# Shaping a nanobody against a Micromonospora anti-sigma factor antagonist

The target is an anti-sigma factor antagonist from Micromonospora, possibly one domain of it: MSIGPFTVAEGRGRLVVTGEIDIATSGELASVLADLLDGAPPAALELDFGGVRFLDSSGILVLLRAQGRAADRGCRLTVADVQPTVRRVLEITGVLELLGLGTSAEAADDAPPIR

The starting nanobody, numbered sequentially along its chain: EVQLLESGGGEVQPGGSLRLSCAASGFTLRSSDMSWYRQAPGKQREWVSVITPKGETKYAESVKGRFTISRDNAKNTLYLQMSSLRAEDTAVYYCAKGFIGKRLSIIKYWGQGTLVTVKP

A model of the two together, with the target as the first chain:
């Protein structure tokens, strides 16, 4: 069942994450994601990382485990709005595409002047 | 289904006061961390205040001493009493349900927001 503001629309959910994800905090993110994915997860779950200023290997592990768990439950988990430093970490570790952040064919709508 | 509905926004002069309300449904408000956030035009959404299930309250430095978060468990309603309002308090204020920690917050549910405008 879709819920109100969290899912806003049937089958979609969004979490807004703010702050720093490291060994001291990643367990909280893991717990929230596990609760959501073990319940009645939406068909698509987006993690808004616009406020995430730091992400290390412990946080990446949490995201990868959650992505696999989501897939097992028929839920497409993605990450959005990442800050440049966090994007670089995801890029270096090779997980951008897995989390829905790969290079998009729609990148042209950023309207580079010579395209 | 979880819903959060903010109200009480409006125009007020500097130094004035407003009380925002957030009616919660689909869950027992006392059992969750509840918070207020705000977003000024062109800026990122920022945390304002939190109240925990045990009733502990915390505030962003920019609002300490001027804002008070509270709740009425019988009405399942969260409040933000704002006093000594300043131009920089102009923003859309959001009620939120989710985890609020020192260095990490994860917000699952938001209201639609209520606009507070502080005008000279």
């Amino acid at each position: 069942m879709s819920i109100g503001p969290f899912t806003v629309a049937e089958g979609r959910g969004r979490l807004v994450v703010t702050g720093e994800i490291d060994i001291a905090t990643s367990g909280e993110l893991a717990s929230v994601l596990a609760d959501l994915l073990d319940g009645a997860p939406p068909a698509a779950l987006e993690l808004d990382f616009g406020g995430v200023r730091f992400l290390d290997s412990s946080g990446i592990l949490v995201l990868l485990r959650a992505q696999g768990r989501a897939a097992d439950r028929g839920c497409r988990l993605t990450v959005a709005d990442v800050q440049p430093t966090v994007r670089r970490v995801l890029e270096i570790t090779g997980v951008l595409e897995l989390l829905g952040l790969g290079t998009s064919a729609e990148a042209a709508d950023d309207a580079p002047p010579i395209r | 289904e979880v819903q959060l509905l903010e109200s009480g926004g409006g125009e007020v002069q500097p130094g004035g006061s407003l009380r925002l309300s957030c009616a919660a449904s689909g869950f027992t408000l006392r059992s969750s961390d509840m918070s207020w956030y705000r977003q000024a035009p062109g800026k990122q959404r920022e945390w304002v205040s939190v109240i925990t299930p045990k009733g502990e309250t915390k505030y962003a430095e920019s609002v300490k001493g001027r804002f008070t978060i509270s709740r009425d468990n019988a009405k399942n309603t969260l409040y933000l009493q704002m006093s000594s309002l300043r131009a920089e308090d102009t923003a859309v204020y959001y009620c939120a349900k989710g985890f609020i920690g020192k260095r990490l917050s994860i917000i699952k549910y938001w209201g639609q927001g209520t606009l507070v405008t502080v005008k000279p």

Every structure and binding outcome here is a computer prediction, not a measurement.

## Round 1: Arg103Ser and Ser105Arg

In the binder's CDR3 loop, Arg103 forms salt bridges with target Glu20 and Asp22, touches Thr25, and hydrogen-bonds backbone to backbone with Glu20. Binder Ser105 pairs likewise with target Thr18. What if the two trade side chains?

Result: Predicted affinity falls, and the starting design remains the reference, our best so far. No reliable pose emerges, though moving arginine away from its acidic partners may contribute.

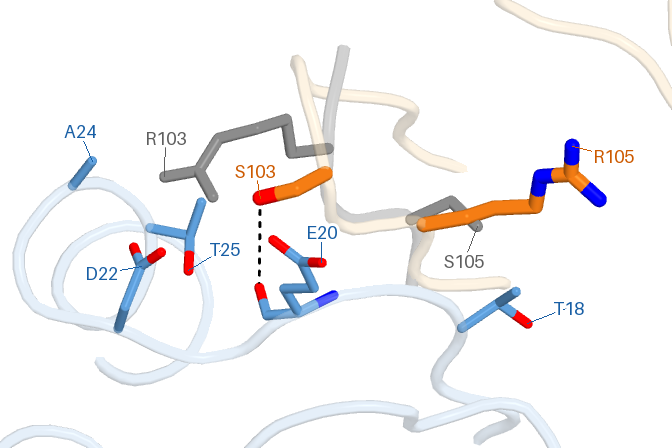
Arg103Ser and Ser105Arg near target Thr18, Glu20 and Asp22, with old side chains gray, new ones orange and target residues blue. Each close-up shows one of several predicted models, with close polar atoms joined by dashes; the text goes by what most predictions agree on, which may be fewer bonds.

## Round 2: Phe99Tyr

CDR3 Phe99 rests against target Glu28. What does adding a hydroxyl to its ring do?

Result: The variant outperforms in silico and becomes the reference. Tyr99 still meets Glu28, and a more polar ring may suit that charged neighbor.

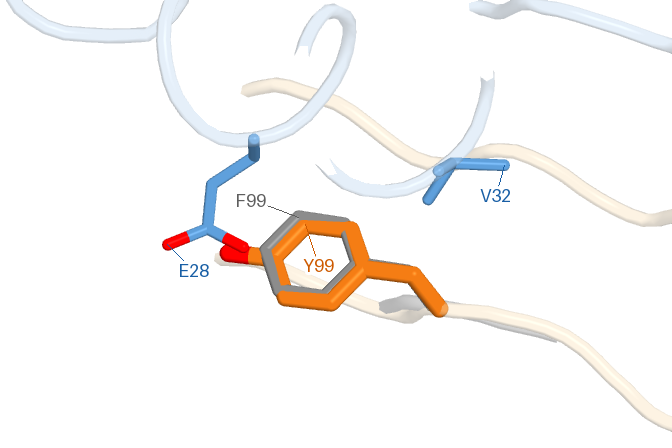
Phe99Tyr beside target Glu28 and Val32.

## Round 3: Leu104Lys and Lys108Thr

In CDR3, Leu104 touches target Thr25, while Lys108 lies against target Leu15 and Leu36. What happens when 104 gains a charge and 108 loses one?

Result: The pair is computed to be strongly unfavorable and is dropped. Without a dependable pose, contacts cannot tell us which mutation is responsible.

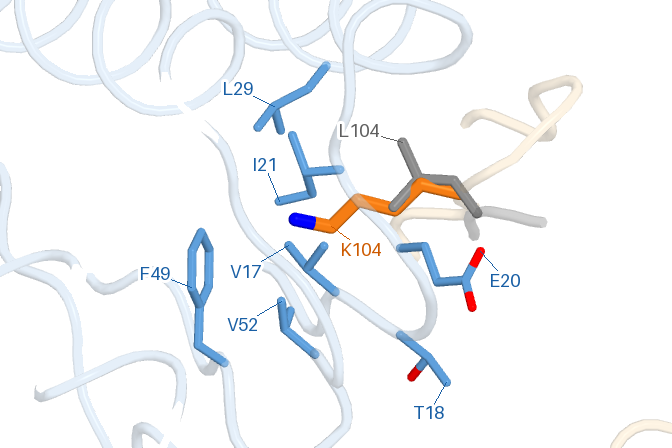
Leu104Lys laid onto the earlier pose, near target Val17, Ile21 and Leu29.

## Round 4: Leu104Tyr and Lys108Tyr

Take the same binder residues, Leu104 at target Thr25 and Lys108 at target Leu15 and Leu36. How do aromatic rings fare there?

Result: Predicted affinity falls sharply, so the reference stands. The binder cannot be placed with confidence; the rings may be too bulky at one or both sites.

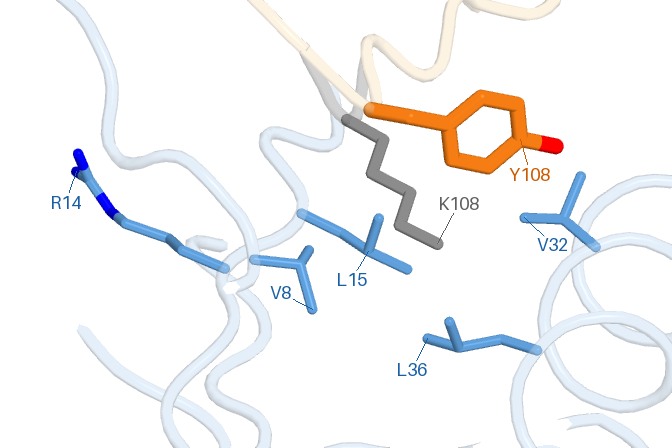
Lys108Tyr laid onto the earlier pose, near target Leu15, Val32 and Leu36.

## Round 5: Ile107Leu

CDR3 Ile107 hydrogen-bonds through its backbone to that of target Val16. Does switching to its isomer, leucine, matter?

Result: The variant underperforms badly in silico and is discarded, with no clear pose. Isoleucine branches at its beta carbon and favors extended strands, so it may support this pairing better.

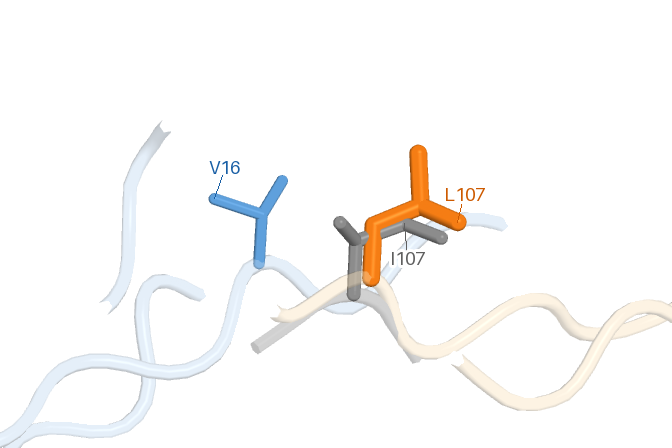
Ile107Leu beside target Val16.

## Round 6: Lys58Arg

Lys58, in the binder's CDR2, has no consistent contact with the target. What should we expect from arginine?

Result: Predicted affinity rises, and Arg58 is carried forward. It has no regular partner either, although binder Lys108 now touches target Phe6. Any benefit is presumably indirect.

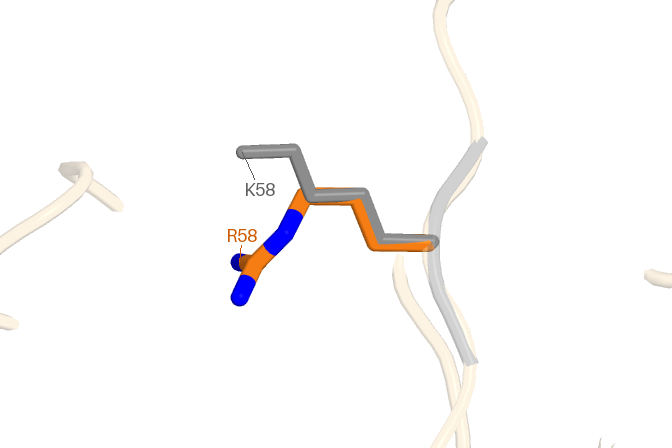
Lys58Arg, with the old binder laid onto the new pose and no target residue close enough to draw.

## Round 7: Tyr99Arg

Binder Tyr99 sits against the target's acidic Glu28. How does a positive charge compare with the ring?

Result: Predicted affinity is about level, and Tyr99 stays. Arg99 leans on target Val32 instead of forming a salt bridge with Glu28, perhaps exchanging one contact for a comparable one.

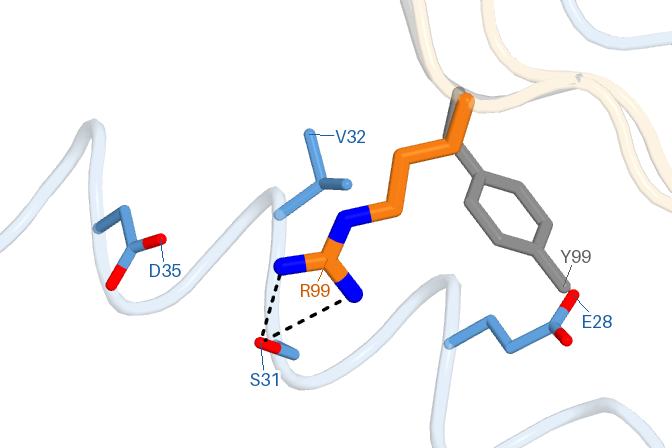
Tyr99Arg near target Glu28, Val32 and Asp35.

## Round 8: Pro53Lys and Lys108Arg

CDR2 Pro53 makes no lasting target contact, while binder Lys108 touches target Phe6 and Leu15. What follows from lysine at 53 and arginine at 108?

Result: The pair is computed to be favorable and joins the reference. Lys53 finds no steady partner, Arg108 lies along target Leu15 and Leu36, and binder framework residues Arg45, Tyr94 and Trp110 gain contact with target Phe6. This broader footprint may explain the gain, which neither mutation can claim alone.

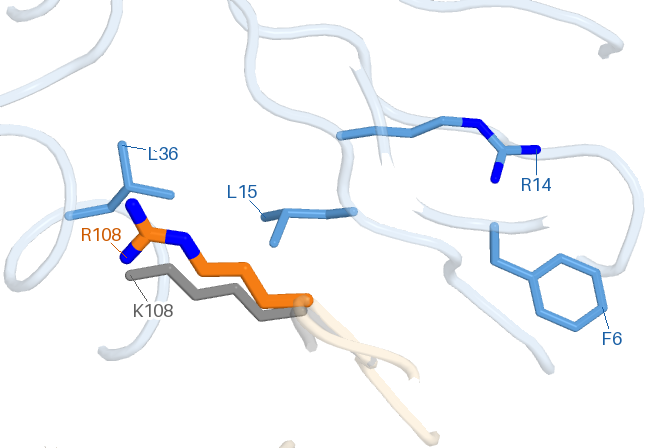
Lys108Arg among target Phe6, Arg14, Leu15 and Leu36.

## Round 9: Arg103Gln

Binder Arg103 has its salt bridges to target Glu20 and Asp22, its backbone bond to Glu20 and its contact with Thr25. What if neutral glutamine takes its place?

Result: Little changes in predicted affinity, and the reference keeps Arg103. Of those contacts, Gln103 retains only the backbone bond, while binder Gln3 now touches target Ser2. The salt bridges may add little, as is common for charges exposed to water.

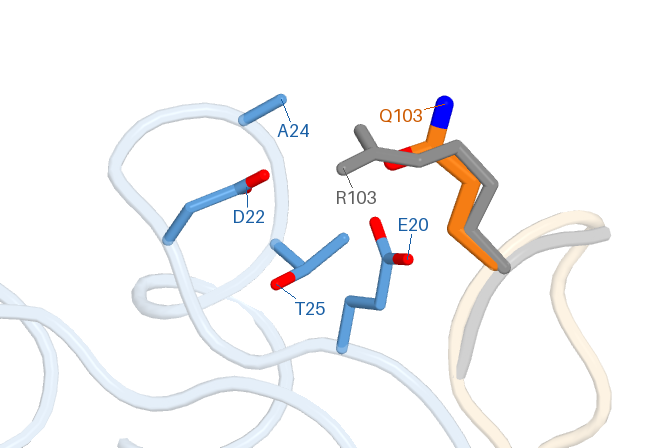
Arg103Gln near target Glu20, Asp22 and Thr25.

## Round 10: Leu104Ile and Ser105Thr

Binder Leu104 meets target Thr25, and Ser105 pairs with the backbone of target Thr18. How does beta branching at both positions play out?

Result: The variant underperforms in silico and is set aside. Both contacts persist, and Ile104 adds target Val17. However, binder Ile106 trades target Leu15 for Glu28, and binder Tyr94 leaves target Phe6, suggesting disturbed hydrophobic packing.

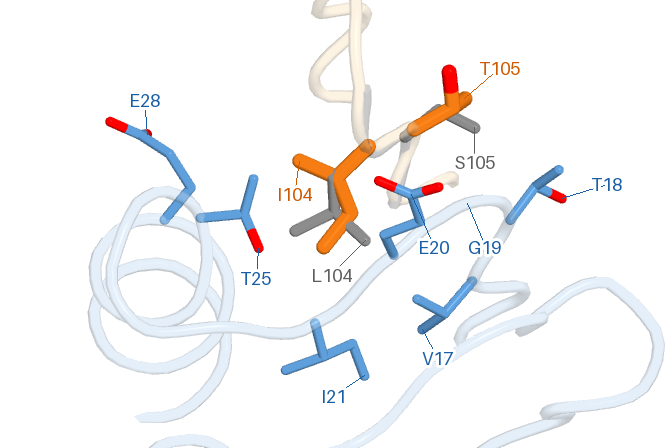
Leu104Ile and Ser105Thr near target Val17, Thr18 and Thr25.

## Round 11: Ile107Leu and Arg108His

Binder Ile107 pairs with target Val16, and Arg108 covers target Leu15 and Leu36. What does leucine do with histidine beside it?

Result: Predicted affinity falls steeply, and neither mutation is kept. The backbone bond survives, His108 touches target Leu15 and Val32, and binder Tyr94 loses target Phe6. Round 5 makes leucine a suspect, though histidine may contribute.

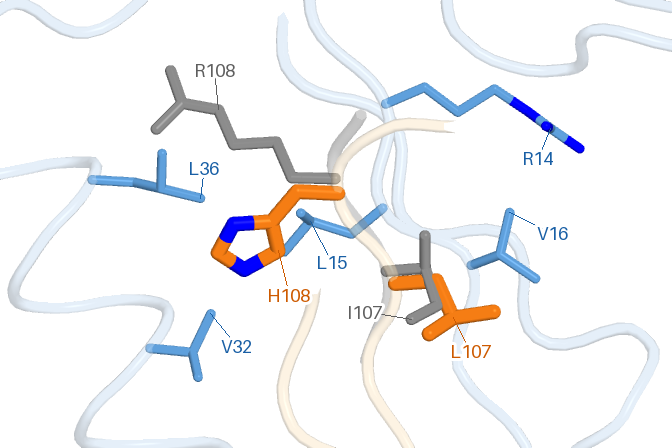
Ile107Leu and Arg108His near target Leu15, Val16, Val32 and Leu36.

## Round 12: Ile107Gln

Binder Ile107 holds target Val16 by its backbone. Can polar glutamine do the same job?

Result: The mutation is computed to be highly unfavorable, so Ile107 stays. The backbone bond remains, binder Arg108 gains a salt bridge with target Asp35, and binder Trp110 reaches target Pro5, but binder Arg45 and Tyr94 leave target Phe6. Like leucine, glutamine lacks the beta branch that may steady this strand.

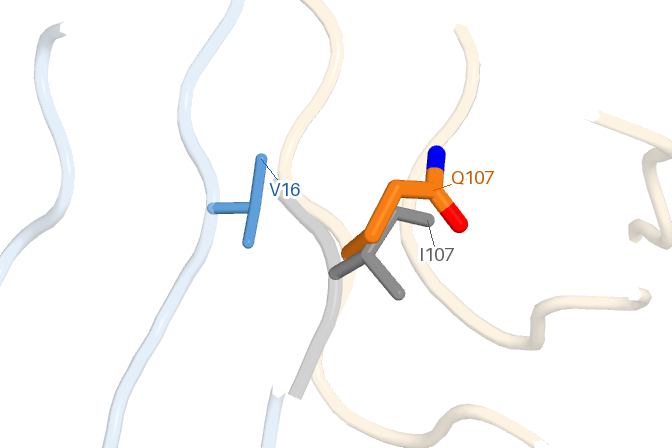
Ile107Gln beside target Val16.

## Round 13: Ser105Gln and Ile106Met

Binder Ser105 pairs with target Thr18, while its neighbor Ile106 nestles among target Leu15, Val17, Leu29 and Val32, between strand and helix. What do longer side chains bring?

Result: Predicted affinity falls, leaving the reference unchanged. Gln105 keeps the pairing, and Met106 adds target Glu28 to the old contacts, but binder Arg108 loses target Leu15 and binder Tyr94 loses target Phe6. The added length may unsettle the surrounding packing.

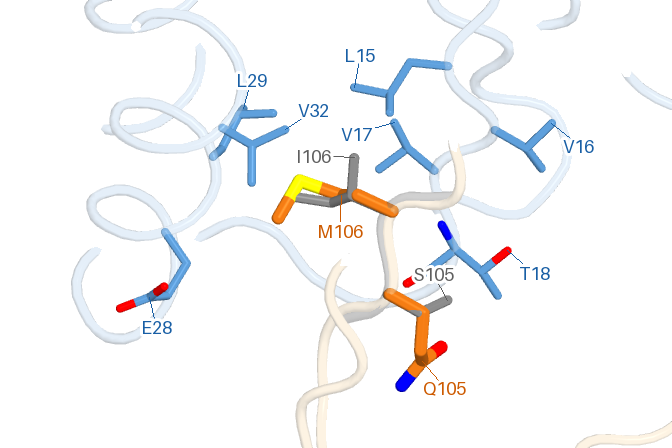
Ser105Gln and Ile106Met near target Leu15, Val17, Thr18, Leu29 and Val32.

## Round 14: Leu104Thr

Binder Leu104 rests on target Thr25. Does smaller, more polar threonine suit that spot?

Result: It underperforms by a wide margin in silico and is dropped. No trustworthy pose emerges, but this lone mutation suggests that leucine's hydrophobic bulk and shape matter, consistent with the earlier variants at 104.

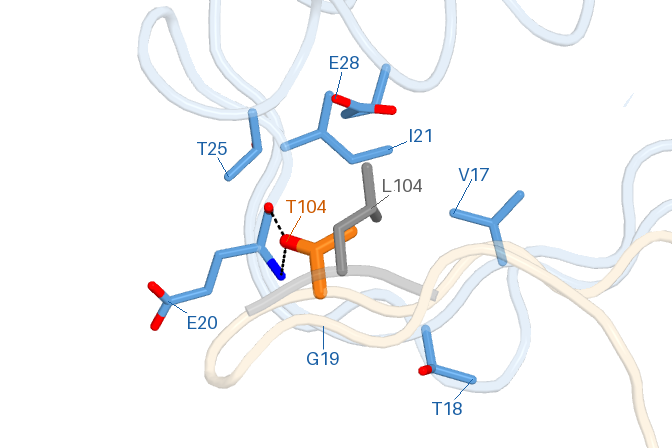
Leu104Thr near target Val17, Ile21 and Thr25.

## Round 15: Ser105Val and Arg108Ile

Binder Ser105 bonds to target Thr18, and Arg108 lies on target Leu15 and Leu36. What if both turn hydrophobic?

Result: The pair is computed to be very unfavorable and is not retained. Val105 keeps the backbone bond and Ile108 adds target Val32, but the pose moves. Binder Trp110 gains target Pro5, while binder Arg45 and Tyr94 lose target Phe6. Better local packing may come at the expense of overall fit.

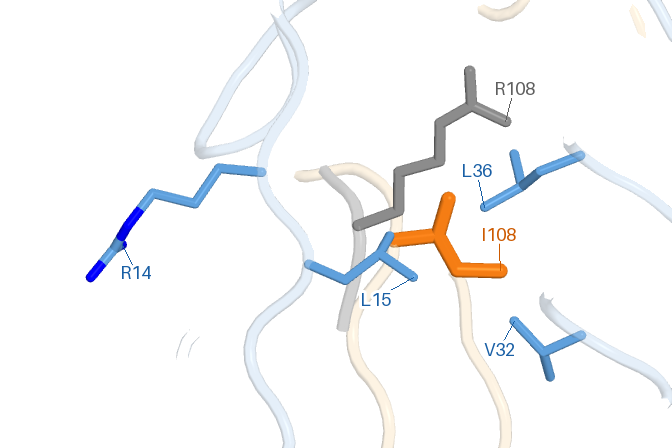
Arg108Ile near target Leu15, Val32 and Leu36.

## Round 16: Ile100Val and Ser105Thr

CDR3 Ile100 has no persistent target contact, and Ser105 pairs with target Thr18. What comes of trimming the first and adding a methyl to the second?

Result: Predicted affinity rises, and both mutations enter the reference. Val100 has no steady partner and Thr105 keeps the pairing, so the contacts do not explain the gain. Threonine's strand preference might help, and its tolerance here casts suspicion on Leu104Ile in round 10.

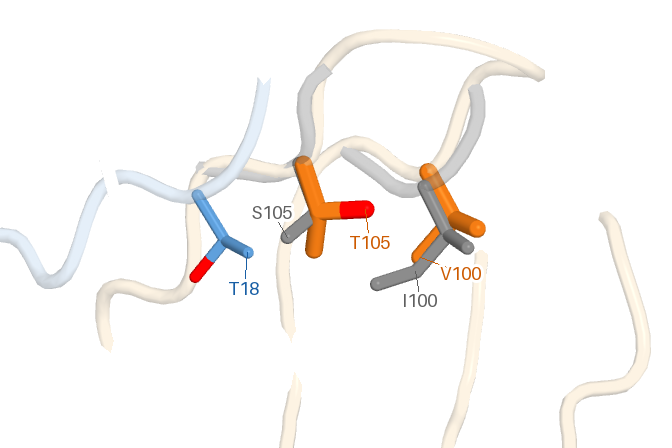
Ile100Val and Ser105Thr, shown with target Thr18.

## The resulting design

The best design carries Pro53Lys, Lys58Arg, Phe99Tyr, Ile100Val, Ser105Thr and Lys108Arg. It far outperforms the start in silico, with a confidently predicted interface.

Its sequence: EVQLLESGGGEVQPGGSLRLSCAASGFTLRSSDMSWYRQAPGKQREWVSVITKKGETRYAESVKGRFTISRDNAKNTLYLQMSSLRAEDTAVYYCAKGYVGKRLTIIRYWGQGTLVTVKP

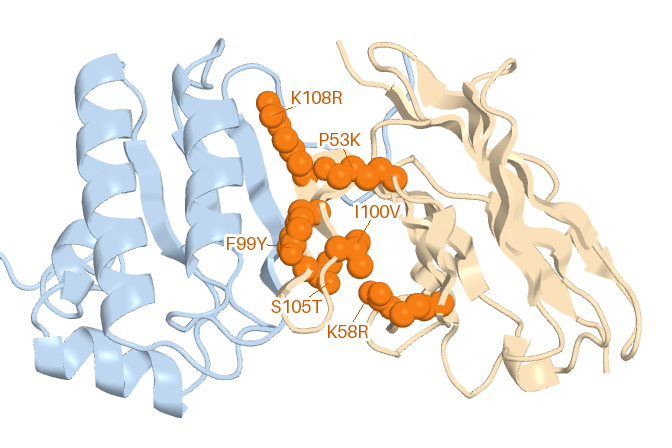
The whole final complex, with the target pale blue, the binder pale orange and side chains that differ from the start as orange spheres.

## What does this target want from a binder?

The predictions favor a CDR3 that runs alongside the target's strand, with the backbones of binder residues 103, 105 and 107 bonded to target Glu20, Thr18 and Val16. They favor leucine at 104, threonine or serine at 105, isoleucine at 106 in the hydrophobic groove, and isoleucine at 107. At 108, long, positively charged arginine or lysine appears to suit target Leu15 and Leu36, while the binder's framework Arg45 and Trp110 cover target Phe6.

Other binder positions look more forgiving: tyrosine and arginine fare alike at 99, as do arginine and glutamine at 103. Changes without steady target contact can also raise predicted affinity, as Arg58 does.

The predictions argue against replacing Leu104 or Ile107, even with an isomer. Methionine at 106, glutamine, valine or arginine at 105, and threonine, tyrosine, histidine or isoleucine at 108 also look unpromising, though each appears only alongside another mutation.